The target is UPF0102 protein HC341_14435, from Gammaproteobacteria.

Target sequence: MTDSSRRERGRTQEERARRYLEGQGLHLRERNFLARGGELDLIMDHGDTLVFVEVRFRADARHGGALASIGRGKQQRIIRAALAYLQQRRLDRPCRFDVVALDDDNLEWIRDAFQAD

Starting nanobody binder, numbered sequentially along the chain: QVQLVESGGGLVQAGGSLRLACIASGRASSIKTMAWFRQAPGKEREFVAAIILKLDYTYYGESVKGRFTISRDNAKNTVYLQMNRLKPEDTAVYFCAATERRFFLPERPESYAFWGQGTQVTVSS

In silico complex, binder last:
């Protein structure tokens, strides 16, 4: 499997997540926002709430166990990128951090998967 | 209720340093962000610095970046402002502020629900 194929799979999984979430009433604002020390996969509106969505693909299908689980280091990087986004875009909105965990057959959406505080 | 008490203000020569402290008491466990603002006579209140307590994520006003450092005490609801290379333009009443809000724009005074009484910092030339 080439690097190009791996990146294409990642974009496909993000697109799967986006389509699902828009079907649930969220609306895309931006994707792939880069900040010092972190990246935001999908940034969406859900009503007046700004939702930062981390998309995870699991190649290991033995157990879904911690499909939505994100280590504290990754959580910190996501939170830091979100704070940068809010400041750069001058946004003062309620925020939420969601995870979409995917494999070839399943999609799990975890609302409010972790807290900034 | 949350009460904020500042200390550490005073008179200092230009080029000197001071360390301010702000202690939050009462129902302080709900506080997520603490900040420092300052106000010189005849001027608008100016954002100085803020810290998101559990993340140690910090913000600085442009006029103090590189000279001031905000930090917190892990064991207490206390934040500090270390002010180095002080200038006469830093002369002001320094106010501690706090909020229970998660994500917001930290430089806006209206984002903060709780305010201290202020401590005077005077920098002589």
């Amino acid at each position: 499997m080439t690097d190009s194929s791996r990146r294409e799979r990642g974009r496909t999984q993000e697109e799967r997540a986006r389509r699902y979430l828009e079907g649930q009433g969220l609306h895309l604002r931006e994707r792939n926002f880069l900040a010092r020390g972190g990246e935001l996969d999908l940034i969406m509106d859900h009503g007046d709430t700004l939702v930062f969505v981390e998309v995870r693909f699991r190649a290991d299908a033995r157990h879904g166990g911690a499909l939505a689980s994100i280590g504290r280091g990754k959580q910190q990087r996501i939170i830091r990128a979100a704070l940068a986004y809010l400041q750069q875009r001058r946004l003062d909105r309620p925020c939420r951090f969601d995870v979409v965990a995917l494999d070839d057959d399943n999609l799990e959406w975890i609302r409010d998967a972790f807290q900034a505080d | 209720q949350v009460q904020l008490v500042e200390s550490g203000g005073g008179l200092v020569q230009a080029g000197g340093s001071l360390r301010l402290a702000c202690i939050a008491s009462g129902r302080a466990s709900s506080i997520k962000t603490m900040a420092w603002f300052r106000q010189a006579p005849g001027k608008e209140r100016e954002f100085v610095a803020a810290i998101i307590l559990k993340l140690d994520y910090t913000y600085y006003g442009e006029s103090v970046k590189g000279r001031f450092t905000i930090s917190r005490d892990n064991a207490k609801n206390t934040v500090y402002l270390q002010m180095n290379r002080l200038k006469p333009e830093d002369t002001a009443v320094y106010f501690c502020a706090a909020t229970e809000r998660r994500f917001f724009l930290p430089e806006r005074p209206e984002s903060y629900a709780f305010w201290g009484q202020g401590t005077q910092v005077t920098v002589s030339s």

Every structure and every effect of a change described here is a computed prediction, not a measurement.

## Candidate 1: Glu107

Say we change the binder's Glu107 to Gln. Gain, loss, or no real change in predicted binding?

Result: Loss. Glu107, in the CDR3 loop, forms a salt bridge with target Arg90. Gln is similar in size but uncharged, and with it the binder cannot be placed reliably, which suggests that the charge matters.

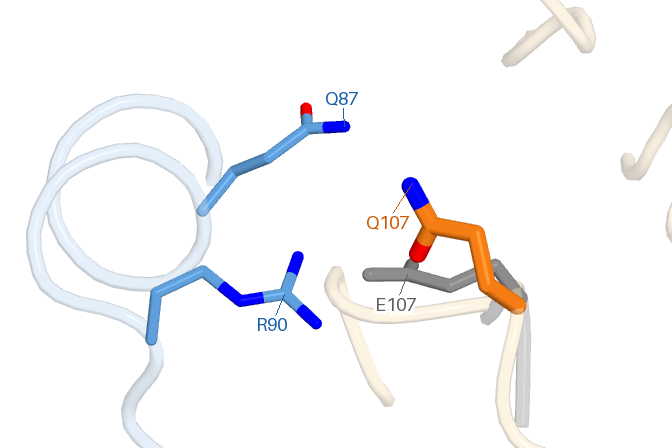
Glu107 to Gln, overlaid on the earlier pose, with the old side chain gray, the new one orange, and target Gln87 and Arg90 blue. Throughout, dashed lines are the polar contacts of just the one model drawn; some don't hold up in repeat predictions, and the text doesn't count them.

## Candidate 2: Ser111

Is predicted binding enhanced by changing Ser111 to Asn?

Result: Yes, greatly, and this becomes the running best. Ser111 in CDR3 only grazes target Asp92, while the longer Asn hydrogen-bonds to it. The binder's Leu105 backbone also bonds to Asp92, and its Arg102 gains hydrogen bonds to target Ala116 and Asp117, although its Arg101 loses a salt bridge to Asp92. The benefit may come from the whole loop settling differently.

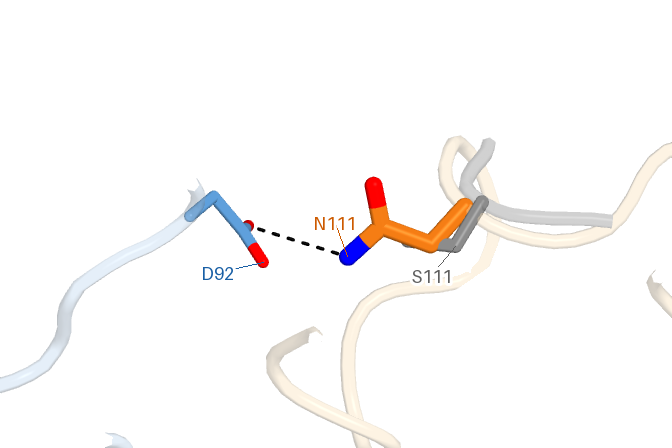
Ser111 to Asn, beside target Asp92.

## Candidate 3: Phe104 and Pro106

Is binding expected to be better after changing Phe104 to Val and Pro106 to Leu, or not?

Result: Better, yes, and both changes carry forward. The old CDR3 residues hardly meet the target. Both new ones hydrogen-bond through their backbones to target Gln87, and Leu106 also rests against it. Binder Arg108 is no longer near the like charge of target Arg90, while binder Leu105 loses contact with target Leu91. Neither change can be credited alone.

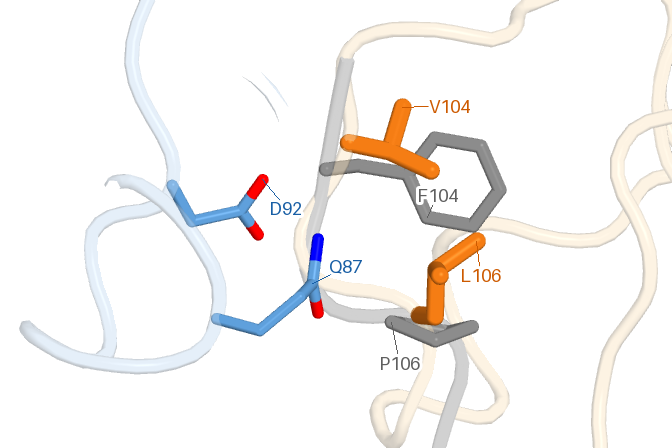
Phe104 to Val and Pro106 to Leu, with target Gln87 and Asp92.

## Candidate 4: Asp56

What is the predicted verdict on Asp56 to Glu?

Result: Neutral, so Asp56 stays. Either acidic side chain at this CDR2 position only brushes target Arg80, and the extra length seems to add nothing.

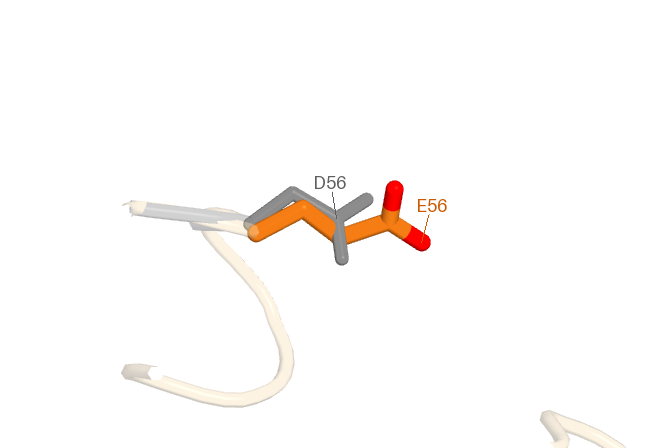
Asp56 to Glu, with no target residue near enough to draw.

## Candidate 5: Val104 and Asn111

Should Val104 to Gln with Asn111 to Ser be considered a predicted downgrade from the running best?

Result: No, essentially a lateral move, and neither change is kept. Gln104 preserves the backbone bond to target Gln87. The hydrogen bonds from binder positions 111 and 105 to target Asp92 disappear, while binder Arg101 gains a salt bridge with target Asp117. That bridge may compensate, so Asn111 does not look essential in every setting.

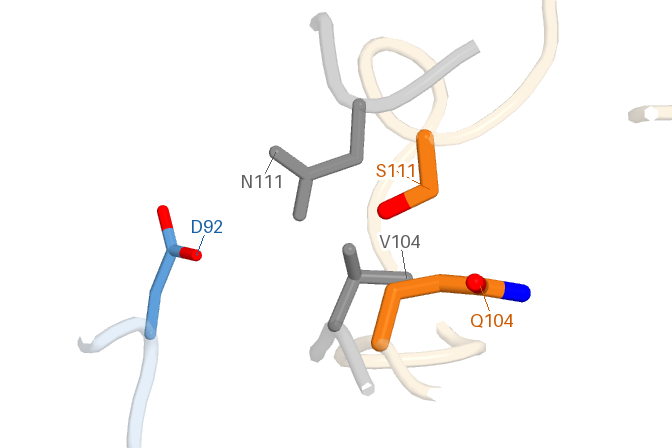
Val104 to Gln and Asn111 to Ser, with target Asp92.

## Candidate 6: Leu105

Suppose we change Leu105 to Asn. Does modelled binding show a gain, a loss, or no real change?

Result: A loss. Leu105 lies against target Gln87, Arg90 and Asp92. Asn touches only Asp92 and gives up the backbone bond to it, probably because a small polar amide covers this surface poorly. A new contact between binder Phe103 and target Phe52 does not make up the difference.

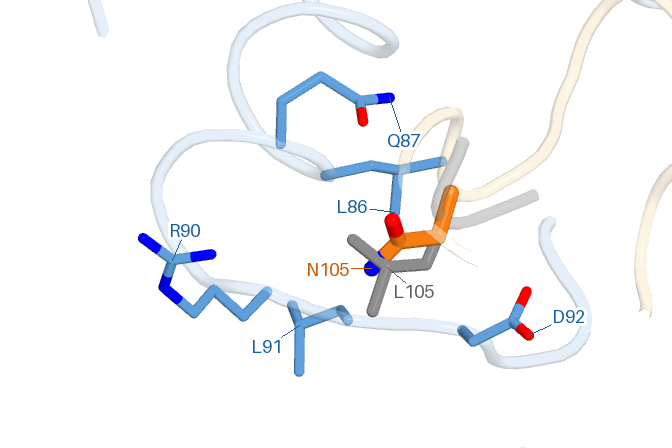
Leu105 to Asn, among target Leu86, Gln87, Arg90, Leu91 and Asp92.

## Candidate 7: Tyr59 and Leu106

Do Tyr59 to Gln and Leu106 to Tyr together enhance predicted binding?

Result: No, they diminish it. Both positions, one in CDR2 and one in CDR3, keep their contacts with target Gln87. Binder Leu105 picks up target Leu91 but loses its backbone bond to target Asp92. These small shifts do not clearly explain the drop or show which change causes it.

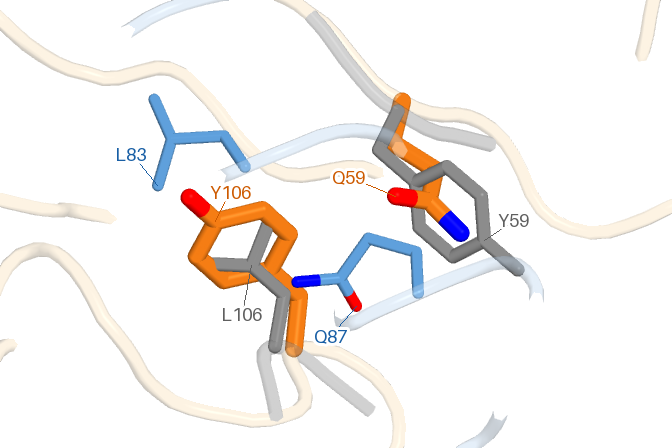
Tyr59 to Gln and Leu106 to Tyr, with target Leu83 and Gln87.

## Candidate 8: Phe103

Is computed binding better after changing Phe103 to Arg, or not?

Result: Not. It's far worse. Phe103 sits in a hydrophobic pocket formed by target Ile79, Ala82, Leu83, Leu86, Cys95, Phe97 and Ala116. Arg finds no lasting contact, and the neighbouring binder residues Arg102 and Leu105 lose their hydrogen bonds to the target. The cost of burying a charge among nonpolar groups is the likely reason.

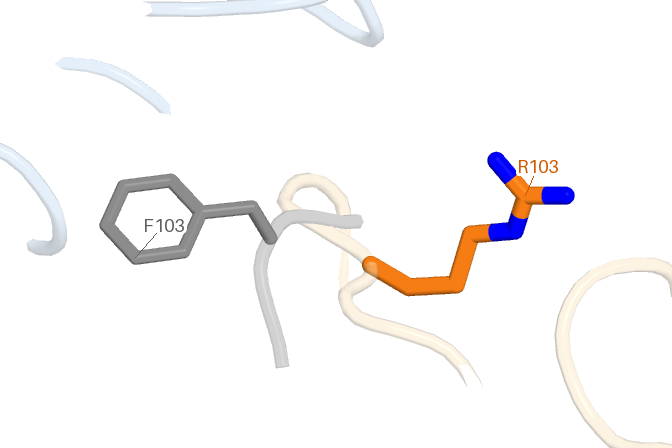
Phe103 to Arg, with the old binder overlaid on the new pose and no target residue near enough to draw.

## Candidate 9: Arg102

What verdict does the prediction give on Arg102 to Ile?

Result: Neutral, so Arg102 stays. Arg hydrogen-bonds to the backbone of target Ala116 and uses its own backbone to bond to target Asp117. Ile replaces both bonds with packing against Ala116, apparently an even trade in this version of the loop.

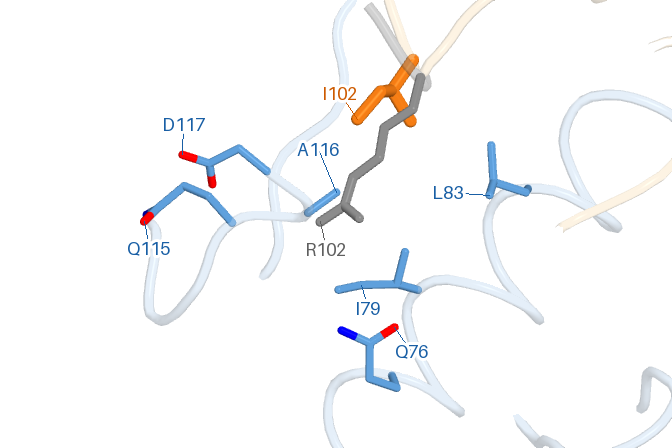
Arg102 to Ile, near target Gln76, Ile79, Ala116 and Asp117.

## Candidate 10: Asn111

Is Asn111 to Gln expected to be a downgrade from the running best?

Result: Yes, a downgrade. Gln still hydrogen-bonds to target Asp92, but the binder's Leu105 backbone no longer does. Fitting the longer amide may nudge the loop out of position.

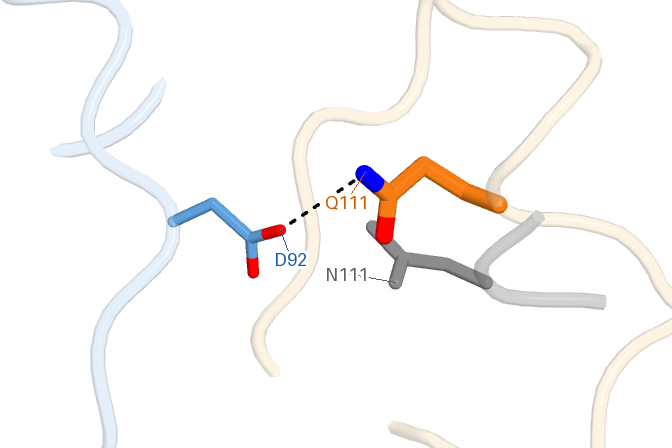
Asn111 to Gln, beside target Asp92.

## Candidate 11: Glu107

Say we change Glu107 to Asn. Is the prediction a gain, a loss, or no real change?

Result: A loss. Shorter and neutral, Asn gives up the salt bridge with target Arg90 and makes no stable contact in its place. Binder Leu105 also trades its backbone bond to target Asp92 for contact with target Leu91. As with Gln, the missing negative charge is the likely problem.

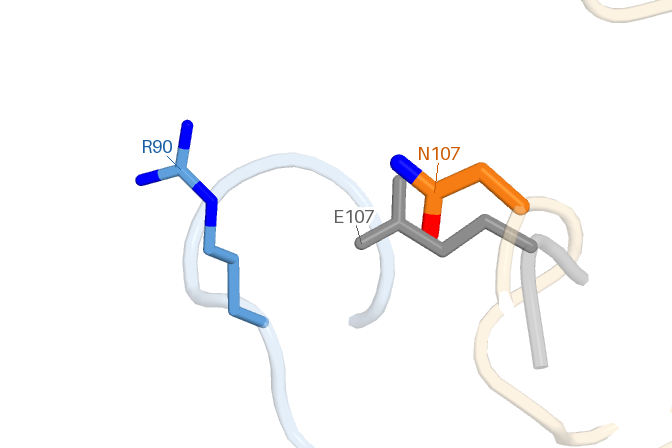
Glu107 to Asn, beside target Arg90.

## Candidate 12: Arg101 and Val104

Is modelled binding enhanced by Arg101 to Lys together with Val104 to Lys?

Result: No, diminished. Arg101 only skims target Asp117, and Lys101 has no consistent partner. Lys104 keeps the backbone bond to target Gln87. So little differs that the contacts leave this outcome unexplained.

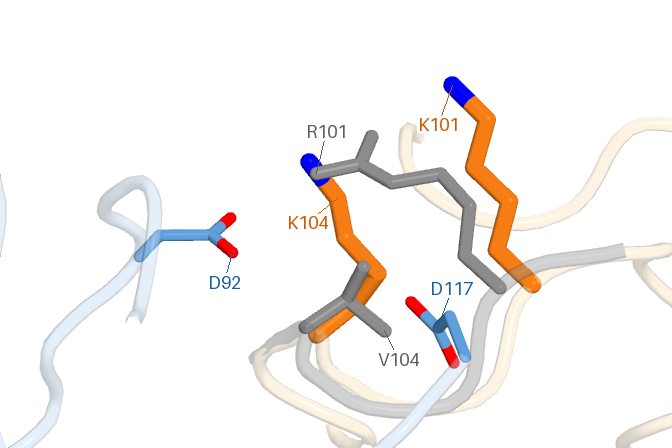
Arg101 to Lys and Val104 to Lys, with target Asp92 and Asp117.

## Candidate 13: Glu107

Is predicted binding better after changing Glu107 to Pro?

Result: No, it's far worse. The salt bridge to target Arg90 is gone, and the binder's placement becomes uncertain. Pro restricts the backbone as well as removing the charge, which may be why the penalty is larger than for Gln or Asn.

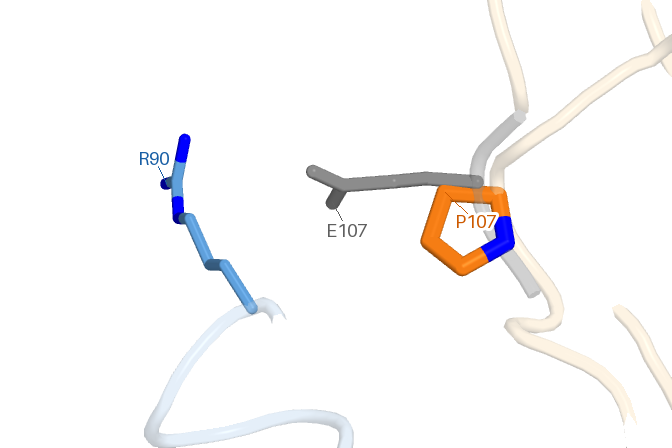
Glu107 to Pro, beside target Arg90.

## Candidate 14: Phe103

What is the computed verdict on Phe103 to Pro?

Result: Strongly detrimental. Pro reaches only Leu86 and Cys95 in the target's pocket. Backbone bonds also vanish, from binder positions 102 and 103 to target Asp117 and from position 105 to target Asp92. Pro is nonpolar, but its rigid ring and lack of a backbone NH probably disturb the loop.

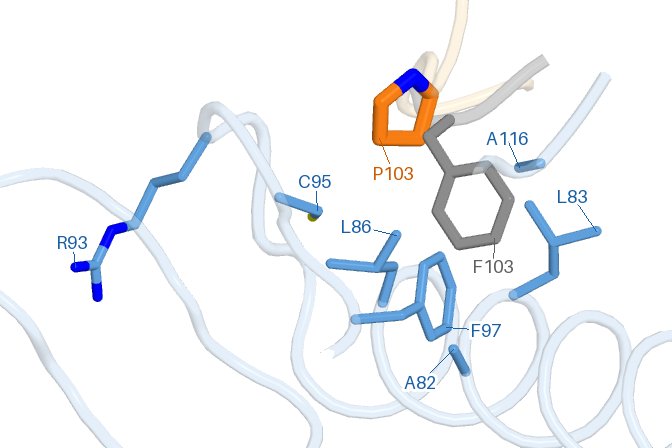
Phe103 to Pro, among target Ala82, Leu83, Leu86, Cys95, Phe97 and Ala116.

## Candidate 15: Phe103

Should we count Phe103 to Tyr as a predicted downgrade from the running best?

Result: No, a lateral move, and it is not kept. Tyr stays against target Ile79, Leu83, Phe97 and Ala116 and adds a hydrogen bond to the Ala116 backbone. That may offset losing the other pocket contacts and the backbone bond to target Asp117.

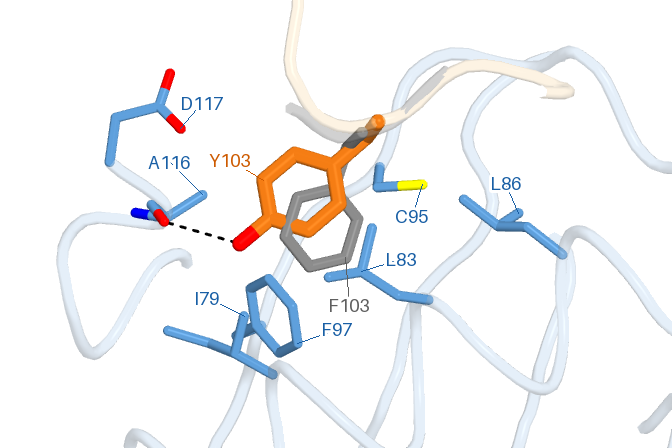
Phe103 to Tyr, among target Ile79, Leu83, Phe97, Ala116 and Asp117.

## Candidate 16: Phe103

Suppose we change Phe103 to Val. Gain, loss, or no real change in expected binding?

Result: Gain, and this becomes the running best. Val touches less of the target's pocket, keeping Ala82, Leu86, Cys95 and Ala116, and loses the backbone bond to target Asp117. Meanwhile, binder Arg102 gains a hydrogen bond to target Gln76, and binder Leu105 exchanges its bond to target Asp92 for contact with target Leu91. A compact hydrophobic residue may let its neighbours sit better, though the contacts alone do not settle this.

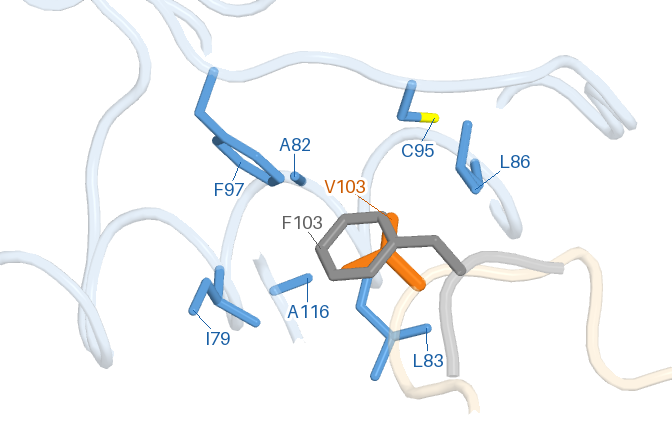
Phe103 to Val, among target Ala82, Leu86, Cys95, Phe97 and Ala116.

## Candidate 17: Arg102

Does Arg102 to Val enhance predicted binding?

Result: No, it is greatly diminished. Arg102 now hydrogen-bonds to target Gln76, Ala116 and Asp117, and with Val there is no dependable model of the complex. Ile was tolerated here beside Phe103, so the loop may rely more on Arg once position 103 is Val. The difference between Ile and Val could also matter.

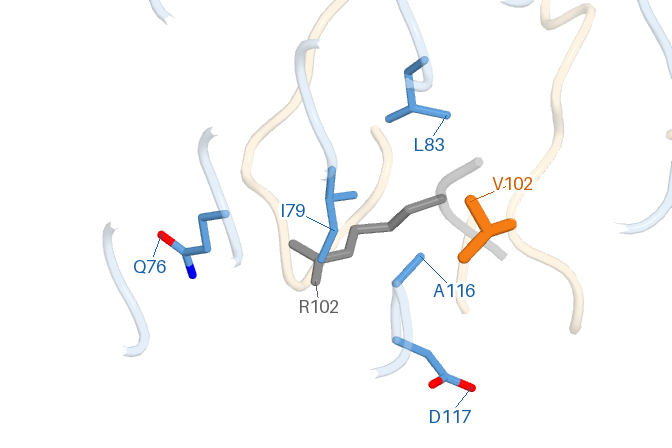
Arg102 to Val, near target Gln76, Ile79, Leu83, Ala116 and Asp117.

## Candidate 18: Leu105

Is Leu105 to Trp modelled as a downgrade from the running best?

Result: Yes, a downgrade. Like Leu, Trp contacts target Gln87, Arg90, Leu91 and Asp92. However, binder Glu107 loses its salt bridge to Arg90, and binder Val103 loses touch with target Ala82. The bulky ring seems to unsettle its neighbours.

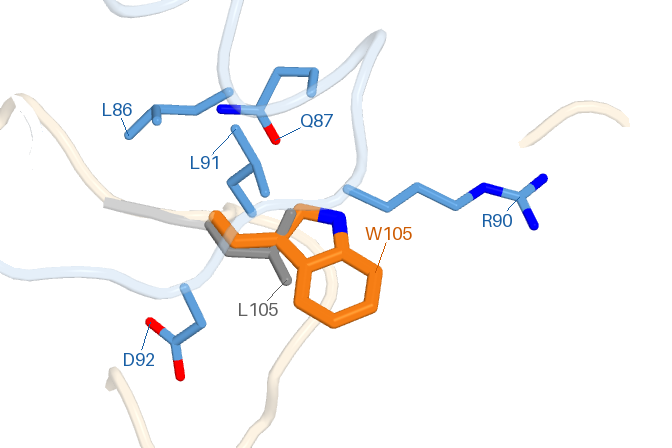
Leu105 to Trp, among target Leu86, Gln87, Arg90, Leu91 and Asp92.

## What this target wants

The overall best is candidate 16, predicted to bind far better than the start and with a confidently modelled interface. It carries Phe103 to Val, Phe104 to Val, Pro106 to Leu and Ser111 to Asn.

Final sequence: QVQLVESGGGLVQAGGSLRLACIASGRASSIKTMAWFRQAPGKEREFVAAIILKLDYTYYGESVKGRFTISRDNAKNTVYLQMNRLKPEDTAVYFCAATERRVVLLERPENYAFWGQGTQVTVSS

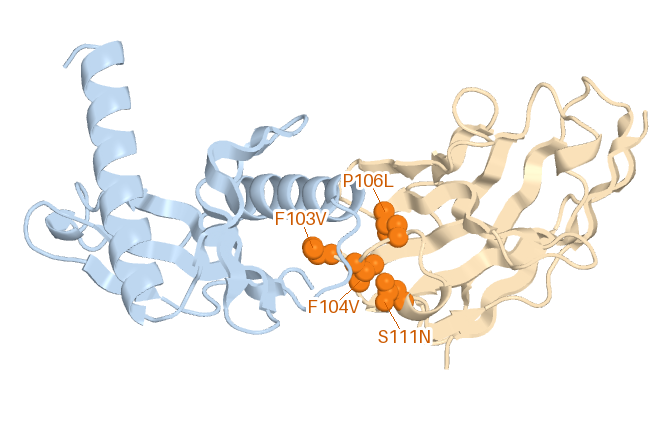
The final complex, with the target pale blue, the binder pale orange, and side chains that differ from the start as orange spheres.

The predictions favor an interface carried by CDR3. Binder position 103 needs an uncharged, largely hydrophobic side chain for the pocket around target Leu86, Cys95 and Ala116: Val does best, and Phe and Tyr are workable. Beside Val103, they favor Arg102 for its hydrogen bonds to target Gln76, Ala116 and Asp117.

Further along the binder, they favor Val104 and Leu106 as a pair, with backbones bonded to target Gln87, and a medium-sized hydrophobic Leu at 105. Glu107 supplies a negative charge for target Arg90, while binder Arg108 and Asn111 engage target Asp92. In CDR2, Ile52, Leu55, Tyr57 and Tyr59 lie along the target helix from Gln76 to Gln87, though none is tested alone.

The changes predicted to hurt most are Arg or Pro at 103, Pro at 107, and Val at 102 beside Val103. The predictions also advise against neutralizing 107, putting Asn or Trp at 105, and lengthening Asn111 to Gln.